A site that mixes exposed hydrophobic side chains with open backbone and acidic groups poses a problem of matching: a binder has to cover the nonpolar surface while giving partners to the polar groups it shields from water. The target here, a DUF3304 domain-containing protein from Pseudomonadota, presents such a site to a 91-residue minibinder. All structures and binding outcomes come from computed models of the complex, not from measurement.

Target sequence: MGIAACRQHDPAEDGMPVTLTGIDHLADHLSVQEFSVDGTSGAQAGKGGTTVCCVMLPYKWHPDTRVTVRWNVTNWRDCKGDEYEAVVPVEKYDEPDHMWVHFLADGKVRVVSSAYGAAKANAPGSRHPVKDPIPKKHPWDDYPPFVHCKKSFE

Starting binder sequence: GKGDILVAFLPAEVAGKDHYVAITLMQDKRQLKFVLFDAKTLRLVKAKSVFINSLDPEHEQTEKNKVLATLPGEKFLITLTEEKIDIEEVN

A model of the two together, with the target as the first chain:
């Protein structure tokens, strides 16, 4: 009979799963069609995004809490795609909650753990990027799928 | 939009090593996803999904590396190994 060893649990070292959504702040001809956080594949980042589960966040935030974000940027005007990767600090949270991954217009990525969605960016206590508005237009409004970039993105 | 819902978060053991498994309901895709995390690093090790007919799963962990997922009219046995997440529809 094997003796099962119980792993001593330190709540400050443990984590919990959170759901995540990608928010695309890019110009009208650009999109993030796919991203991942710490190996968890995301959906297309949208102007309101969809929810994907899951990535683990430590129960207690630490100053060196980070995630690895991989994403593409699809240029529908020029029919090109580029891939990016960054180690991104997770901004301070009191309790882990839904992860918001913001793809900013300047190419930087911010990762916010918050019960408040991007629509509440101006709410008191919101940590969402308020100075980087979410453009309402999607690339496919001007560049319909399979019309402009029929062959592929390069 | 309505996306994934976390159904369960369970401790697991795979080949003597501590893990966590997250059971996720992918509502828009009508799939049940199992995501395995290393308990020490908290990093994703592997994930696998299966199509489902109902959006109302129940679960039971029958062994440290096995989960039974039950939905109306279908039942799946999930076995976690070093090589893969095995999903078998059972009666």

At the start, the binder's strands lay L6, F9, Y20, T24 and F37 across a patch formed by target P17, C53, C54 and M56. Binder D4 and K33 hydrogen-bond to the backbone of target C53. In a binder loop, L42 rests against target D14 and M56, R43 forms a salt bridge with target D38, and L44 meets target T40. Mutations always refer to the binder, and the baseline is the best design so far.

## Design 1: K2P and T24V

For the K2P/T24V variant, we'd expect binding to be stronger than the starting design's. Position 24, on the binder's second strand, lies against target C53 before and after. Valine replaces threonine's hydroxyl with a methyl, which plausibly suits a nonpolar, sulfur-containing neighbour. Near the N-terminus, K2P gives up a glancing contact with target T50 and may stiffen the loop. Either could be responsible, and both enter the baseline.

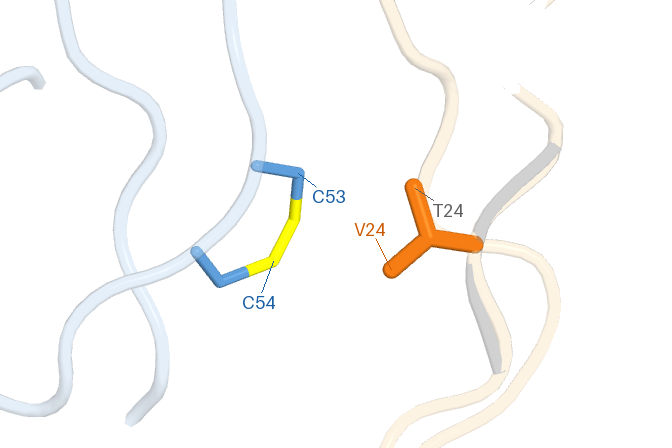
T24V beside target C53 and C54, with the old binder laid onto the new pose; the old side chain is gray, the new one orange and target residues blue. Only one of the repeated predictions is pictured each time, with dashes for its possible hydrogen bonds; some don't hold up in repeat predictions, and the text doesn't count them.

## Design 2: G3Y, D4A and V24M

If G3Y, D4A and V24M are made, binding is likely to be much poorer than the baseline's. Binder D4 pairs backbone to backbone with target T51, lies against V52 and C53, and hydrogen-bonds to the C53 backbone; alanine merely grazes target T19. The binder shifts, with Y3 meeting target H98 and W100 and M24 covering target C53 and C54. Other contacts form, but binder K33 loses its hydrogen bond and R43 its salt bridge. The new packing apparently cannot repay these losses, and the baseline stays.

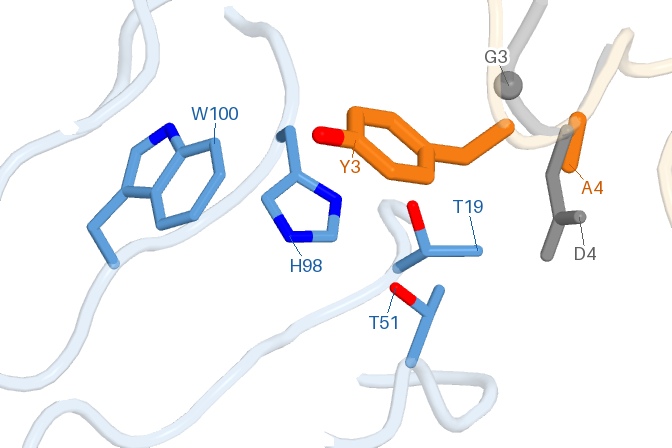
G3Y and D4A with target T19, T51, H98 and W100, the old binder laid onto the new pose.

## Design 3: D4L and F37Y

D4L with F37Y is predicted to render the binder far less potent at binding than the baseline. Leucine lacks the carboxylate that D4 offers the target C53 backbone, while tyrosine adds a hydroxyl to a third-strand ring lying on target C54 and M56. Both could be mismatches, but the variant has no reliably modelled placement to check. Neither is kept.

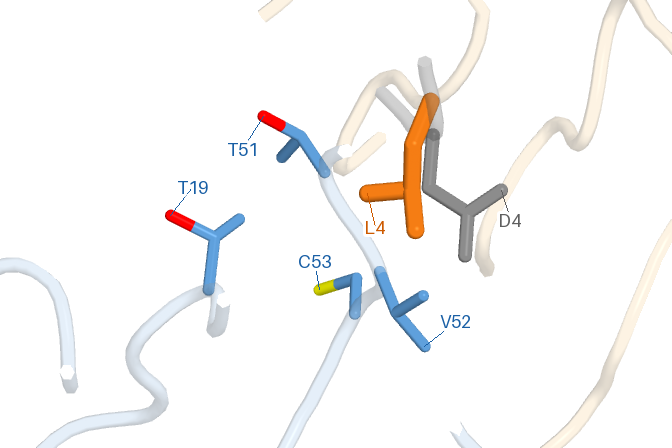
D4L laid onto the baseline pose, near target T19, T51, V52 and C53.

## Design 4: L6M and F9L

L6M and F9L vs. the baseline: much weaker predicted binding. On the binder's first strand, L6 touches target P17 and C53, and F9 covers target A12, P17 and M56. Both replacements are hydrophobic, yet no convincing complex emerges, which suggests that shape matters at one or both positions. The pair is dropped.

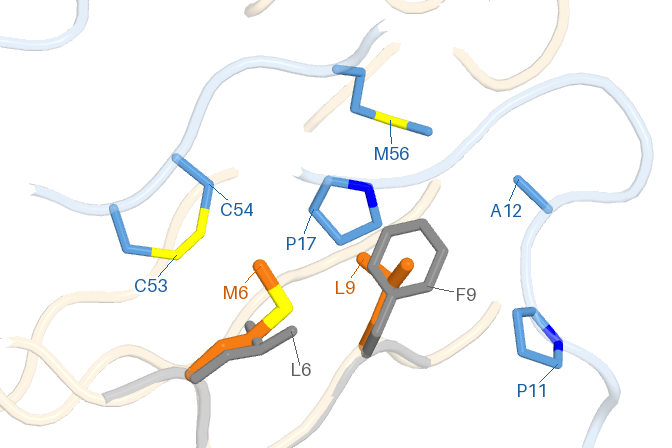
F9L and L6M laid onto the baseline pose, around target A12, P17, C53 and M56.

## Design 5: P11L, L42I and R43K

For the P11L/L42I/R43K variant, we'd expect stronger binding than the baseline's. In the binder loop, I42 keeps leucine's contacts with target M56 and P58 and adds L57. K43 retains the salt bridge to target D38, now also lying against that residue and hydrogen-bonding to the backbone of target R66. Binder L44 picks up target G39. On the first strand, L11 brushes the target's own P11, where proline had no lasting contact. The loop seems to fit more closely, though no mutation is tested alone. All three join the baseline.

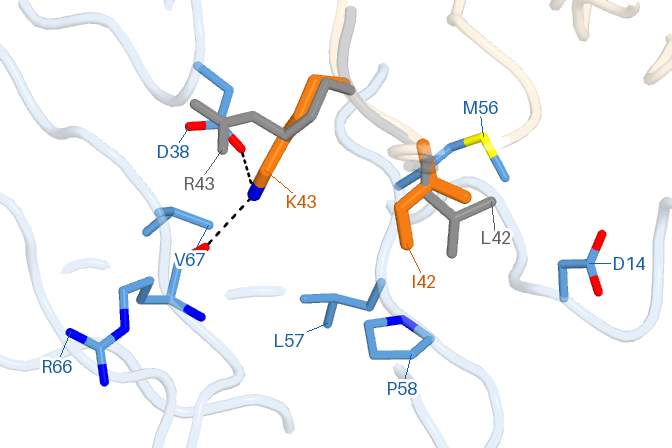
L42I and R43K among target D38, M56, L57, P58 and R66.

## Design 6: A12V and K29R

If A12V and K29R are made, binding is likely to be better than the baseline's. Neither binder position, 12 on the first strand or 29 in a loop, touches the target consistently before or after, so the contacts do not explain the gain. Valine's general preference for strands is one possible contribution. Both mutations are carried forward.

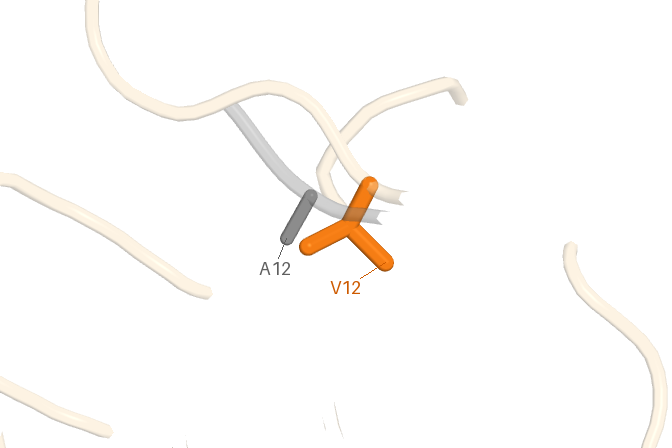
A12V, with no target residue close enough to be drawn.

## Design 7: A39N and K43S

A39N with K43S is predicted to leave the binder far less able to bind than the baseline. Serine is uncharged and probably too short to reproduce lysine's links to target D38 and R66. Asparagine adds polar bulk at a loop position that only skims target H9 and D14. The bound arrangement becomes uncertain, and neither mutation is kept.

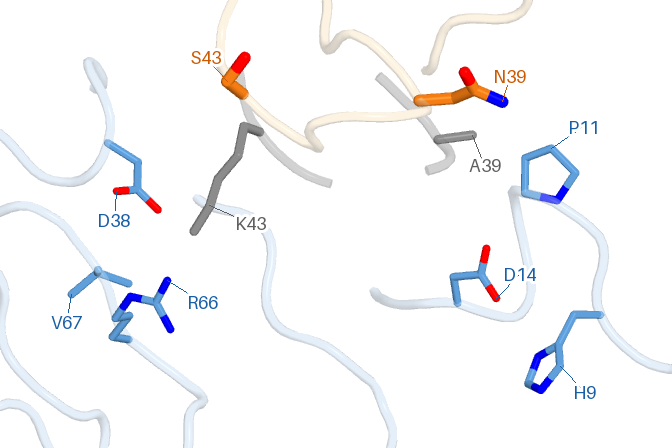
K43S and A39N with target H9, D14, D38 and R66.

## Design 8: D18G and I42V

D18G and I42V vs. the baseline: far weaker computed binding, with no dependable bound geometry. Glycine removes the second-strand side chain at a position that hydrogen-bonds to target H9, and may loosen the strand. Valine trims a carbon from I42, which nestles against target D14, M56, L57 and P58. Either loss could matter, and the baseline is unchanged.

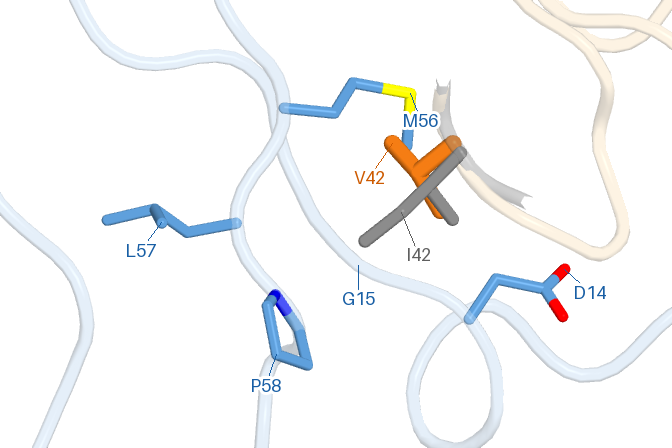
I42V laid onto the baseline pose, beside target D14, M56, L57 and P58.

## Design 9: L11S and K43A

For the L11S/K43A variant, we'd expect binding to be much weaker than the baseline's. S11 loses the contact that leucine makes with target H9 in the baseline, and A43 lets go of target D38 and R66. The binder moves, parting F37 from target V55 and I42 from target L57 and P58. One or both original side chains may therefore help hold the hydrophobic contacts in register, and both stay.

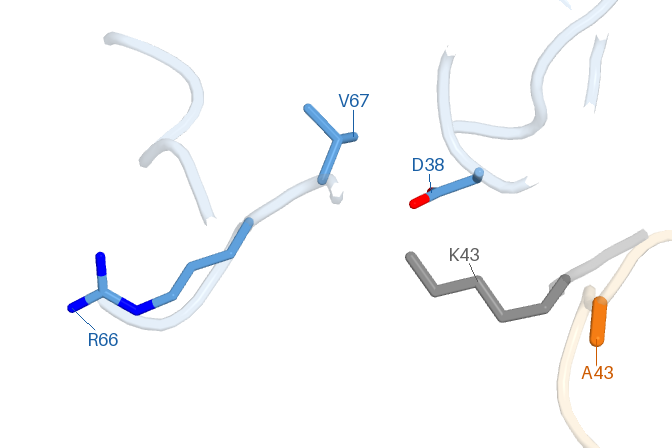
K43A near target D38, R66 and V67.

## Design 10: Q27L and K43H

If Q27L and K43H are made, binding is likely to be far poorer than the baseline's. Neither new loop residue holds a contact with the target. Q27 only grazed target T50, whereas K43 engaged target D38 and R66, so the shorter, mostly neutral histidine is the likelier cause, though it is not tested alone. The pair is set aside.

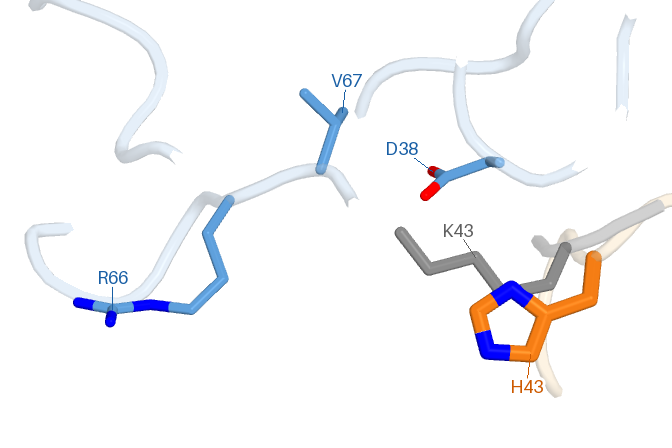
K43H alongside target D38, R66 and V67.

## Design 11: F37Y and I42V

F37Y with I42V is expected to make the binder much less potent at binding than the baseline. Binder F37 covers target C54, V55 and M56, and I42 shares M56 with it. An added hydroxyl and a shortened branch could each spoil this nonpolar fit, but the model is too uncertain to show how. Neither is adopted.

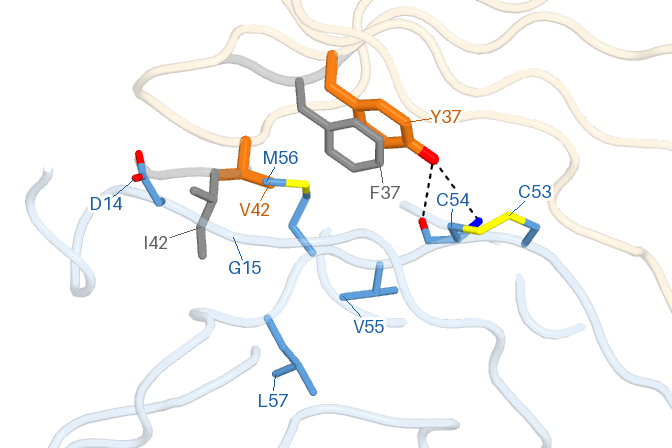
I42V and F37Y with target D14, C54, V55, M56 and L57.

## Design 12: D4N, V24Y and F37Y

D4N, V24Y and F37Y vs. the baseline: much weaker modelled binding, without a settled placement. Asparagine keeps the size of D4 but removes its charge beside the target C53 backbone. Tyrosine at 24 may crowd that same cysteine, and Y37 again adds polarity near target C54 to M56. The effects cannot be separated, and all three are dropped.

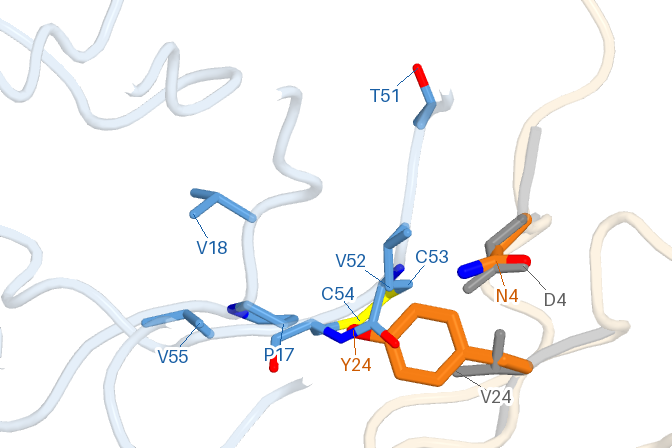
D4N and V24Y laid onto the baseline pose, near target P17 and T51 to V55.

## Design 13: K33M and K43R

For the K33M/K43R variant, we'd expect far weaker binding than the baseline's. Methionine cannot donate the hydrogen bond that K33, on the binder's third strand, gives to the target C53 backbone. Arginine at 43 paired with target D38 in earlier designs, although without lysine's bond to target R66. That points tentatively to K33M, but there is no trustworthy complex to confirm it. Both lysines stay.

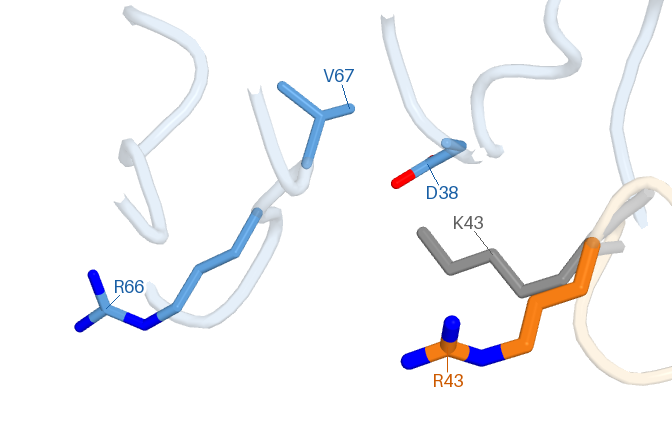
K43R laid onto the baseline pose, beside target D38, R66 and V67.

## Design 14: D4R and L44I

If D4R and L44I are made, binding is likely to be much poorer than the baseline's. Arginine puts a long, positive side chain where a short acid fits against target T51 to C53. Binder L44 only skims target D38, G39 and T40, so its mutation looks milder, though the binder's position is left unresolved. Neither is retained.

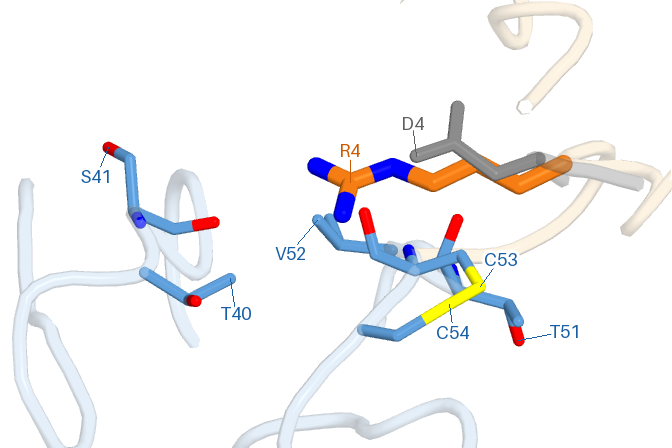
D4R laid onto the baseline pose, with target T40, S41 and T51 to C54.

## Design 15: F9V and I42F

F9V with I42F is predicted to weaken binding greatly relative to the baseline. Valine probably cannot span target P17 and M56 as F9 does, while a rigid ring at 42 may overfill the space by target D14, L57 and P58. With no clear binding mode, both explanations are inferences. The baseline holds.

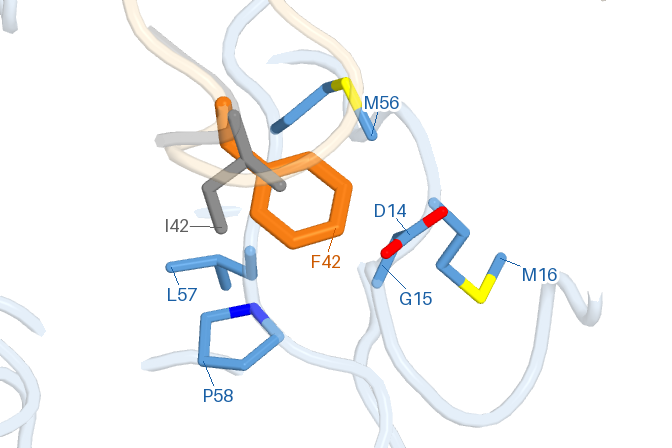
I42F laid onto the baseline pose, among target D14, M16, M56, L57 and P58.

## Design 16: L6Y, Y20S and K43W

L6Y, Y20S and K43W vs. the baseline: far weaker predicted binding, and no well-defined complex. Y6 adds bulk by target P17 and C53. Serine removes the second-strand ring that lies on target D14 and M56, and probably its hydrogen bond to D14 too. Tryptophan cannot form lysine's salt bridge with target D38. Any of these could contribute, and none is kept.

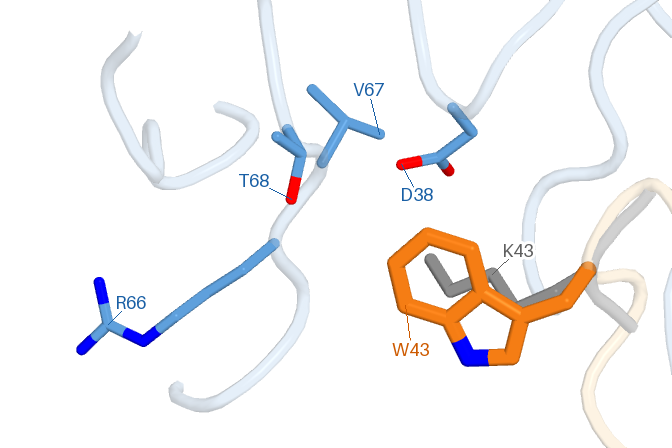
K43W laid onto the baseline pose, near target D38, R66, V67 and T68.

## Design 17: D4M and F9M

For the D4M/F9M variant, we'd expect much weaker binding than the baseline's. Flexible, nonpolar methionine replaces both the carboxylate beside target C53 and the flat ring over target P17 and M56, and plausibly imitates neither well. The binder cannot be placed with confidence, and the mutations are discarded.

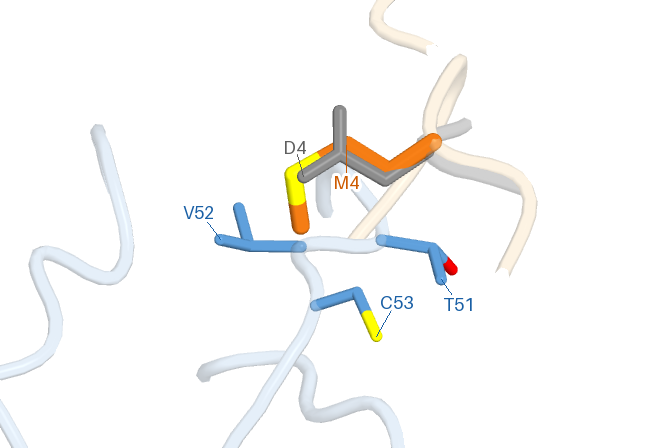
D4M laid onto the baseline pose, next to target T51, V52 and C53.

## Design 18: F9M and F37Y

If F9M and F37Y are made, binding is likely to be far poorer than the baseline's. Both binder phenylalanines rest on target M56; one loses its ring and the other gains a hydroxyl. No reliable complex results even with the polar side chains left in place, suggesting that these cannot compensate for disturbed aromatic packing. The baseline stands.

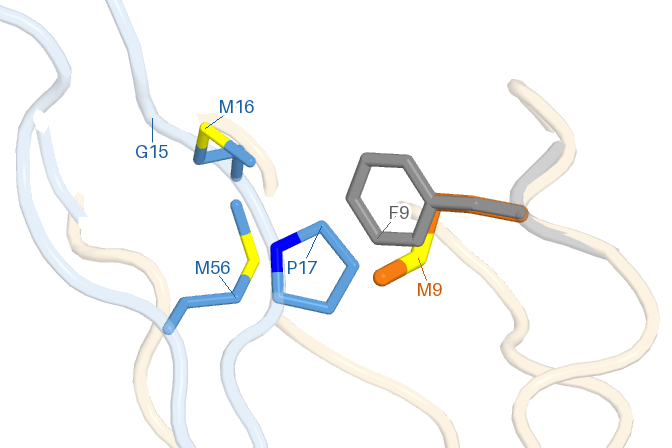
F9M laid onto the baseline pose, with target G15, M16, P17 and M56.

## What the predictions favor

Design 6 is the best overall, with far better predicted binding than the start. It carries K2P, P11L, A12V, T24V, K29R, L42I and R43K.

Final binder sequence: GPGDILVAFLLVEVAGKDHYVAIVLMQDRRQLKFVLFDAKTIKLVKAKSVFINSLDPEHEQTEKNKVLATLPGEKFLITLTEEKIDIEEVN

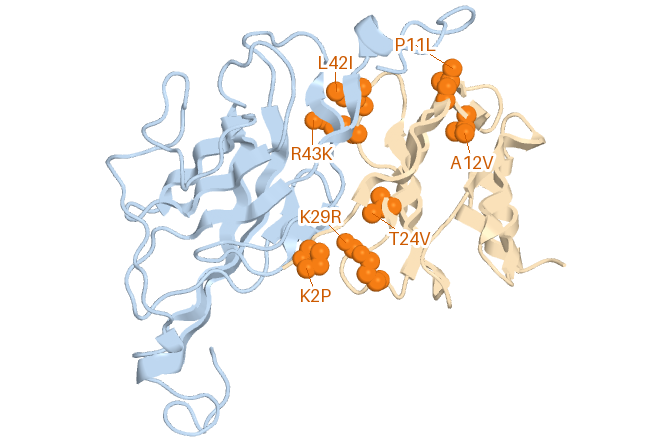
The whole final complex, with the target pale blue, the binder pale orange and side chains that differ from the start as orange spheres.

The predictions favor a closely fitted hydrophobic centre on the binder: leucine at 6 and a compact valine at 24 against target C53, phenylalanines at 9 and 37 around target M56, and isoleucine at 42 reaching target L57 and P58. Around it they favor polar groups of suitable length and charge. Binder D4 and K33 engage the target C53 backbone, and K43 links target D38 to the backbone of R66. At the edge, binder Y20 hydrogen-bonds to target D14, while binder D18 and L11 meet target H9.

Because the mutations all come in groups, the warnings are firmest where they recur. The models argue against replacing binder D4, putting an uncharged residue at 43, removing the ring at 9, adding a hydroxyl at 37, enlarging 24, or making 42 either smaller or aromatic.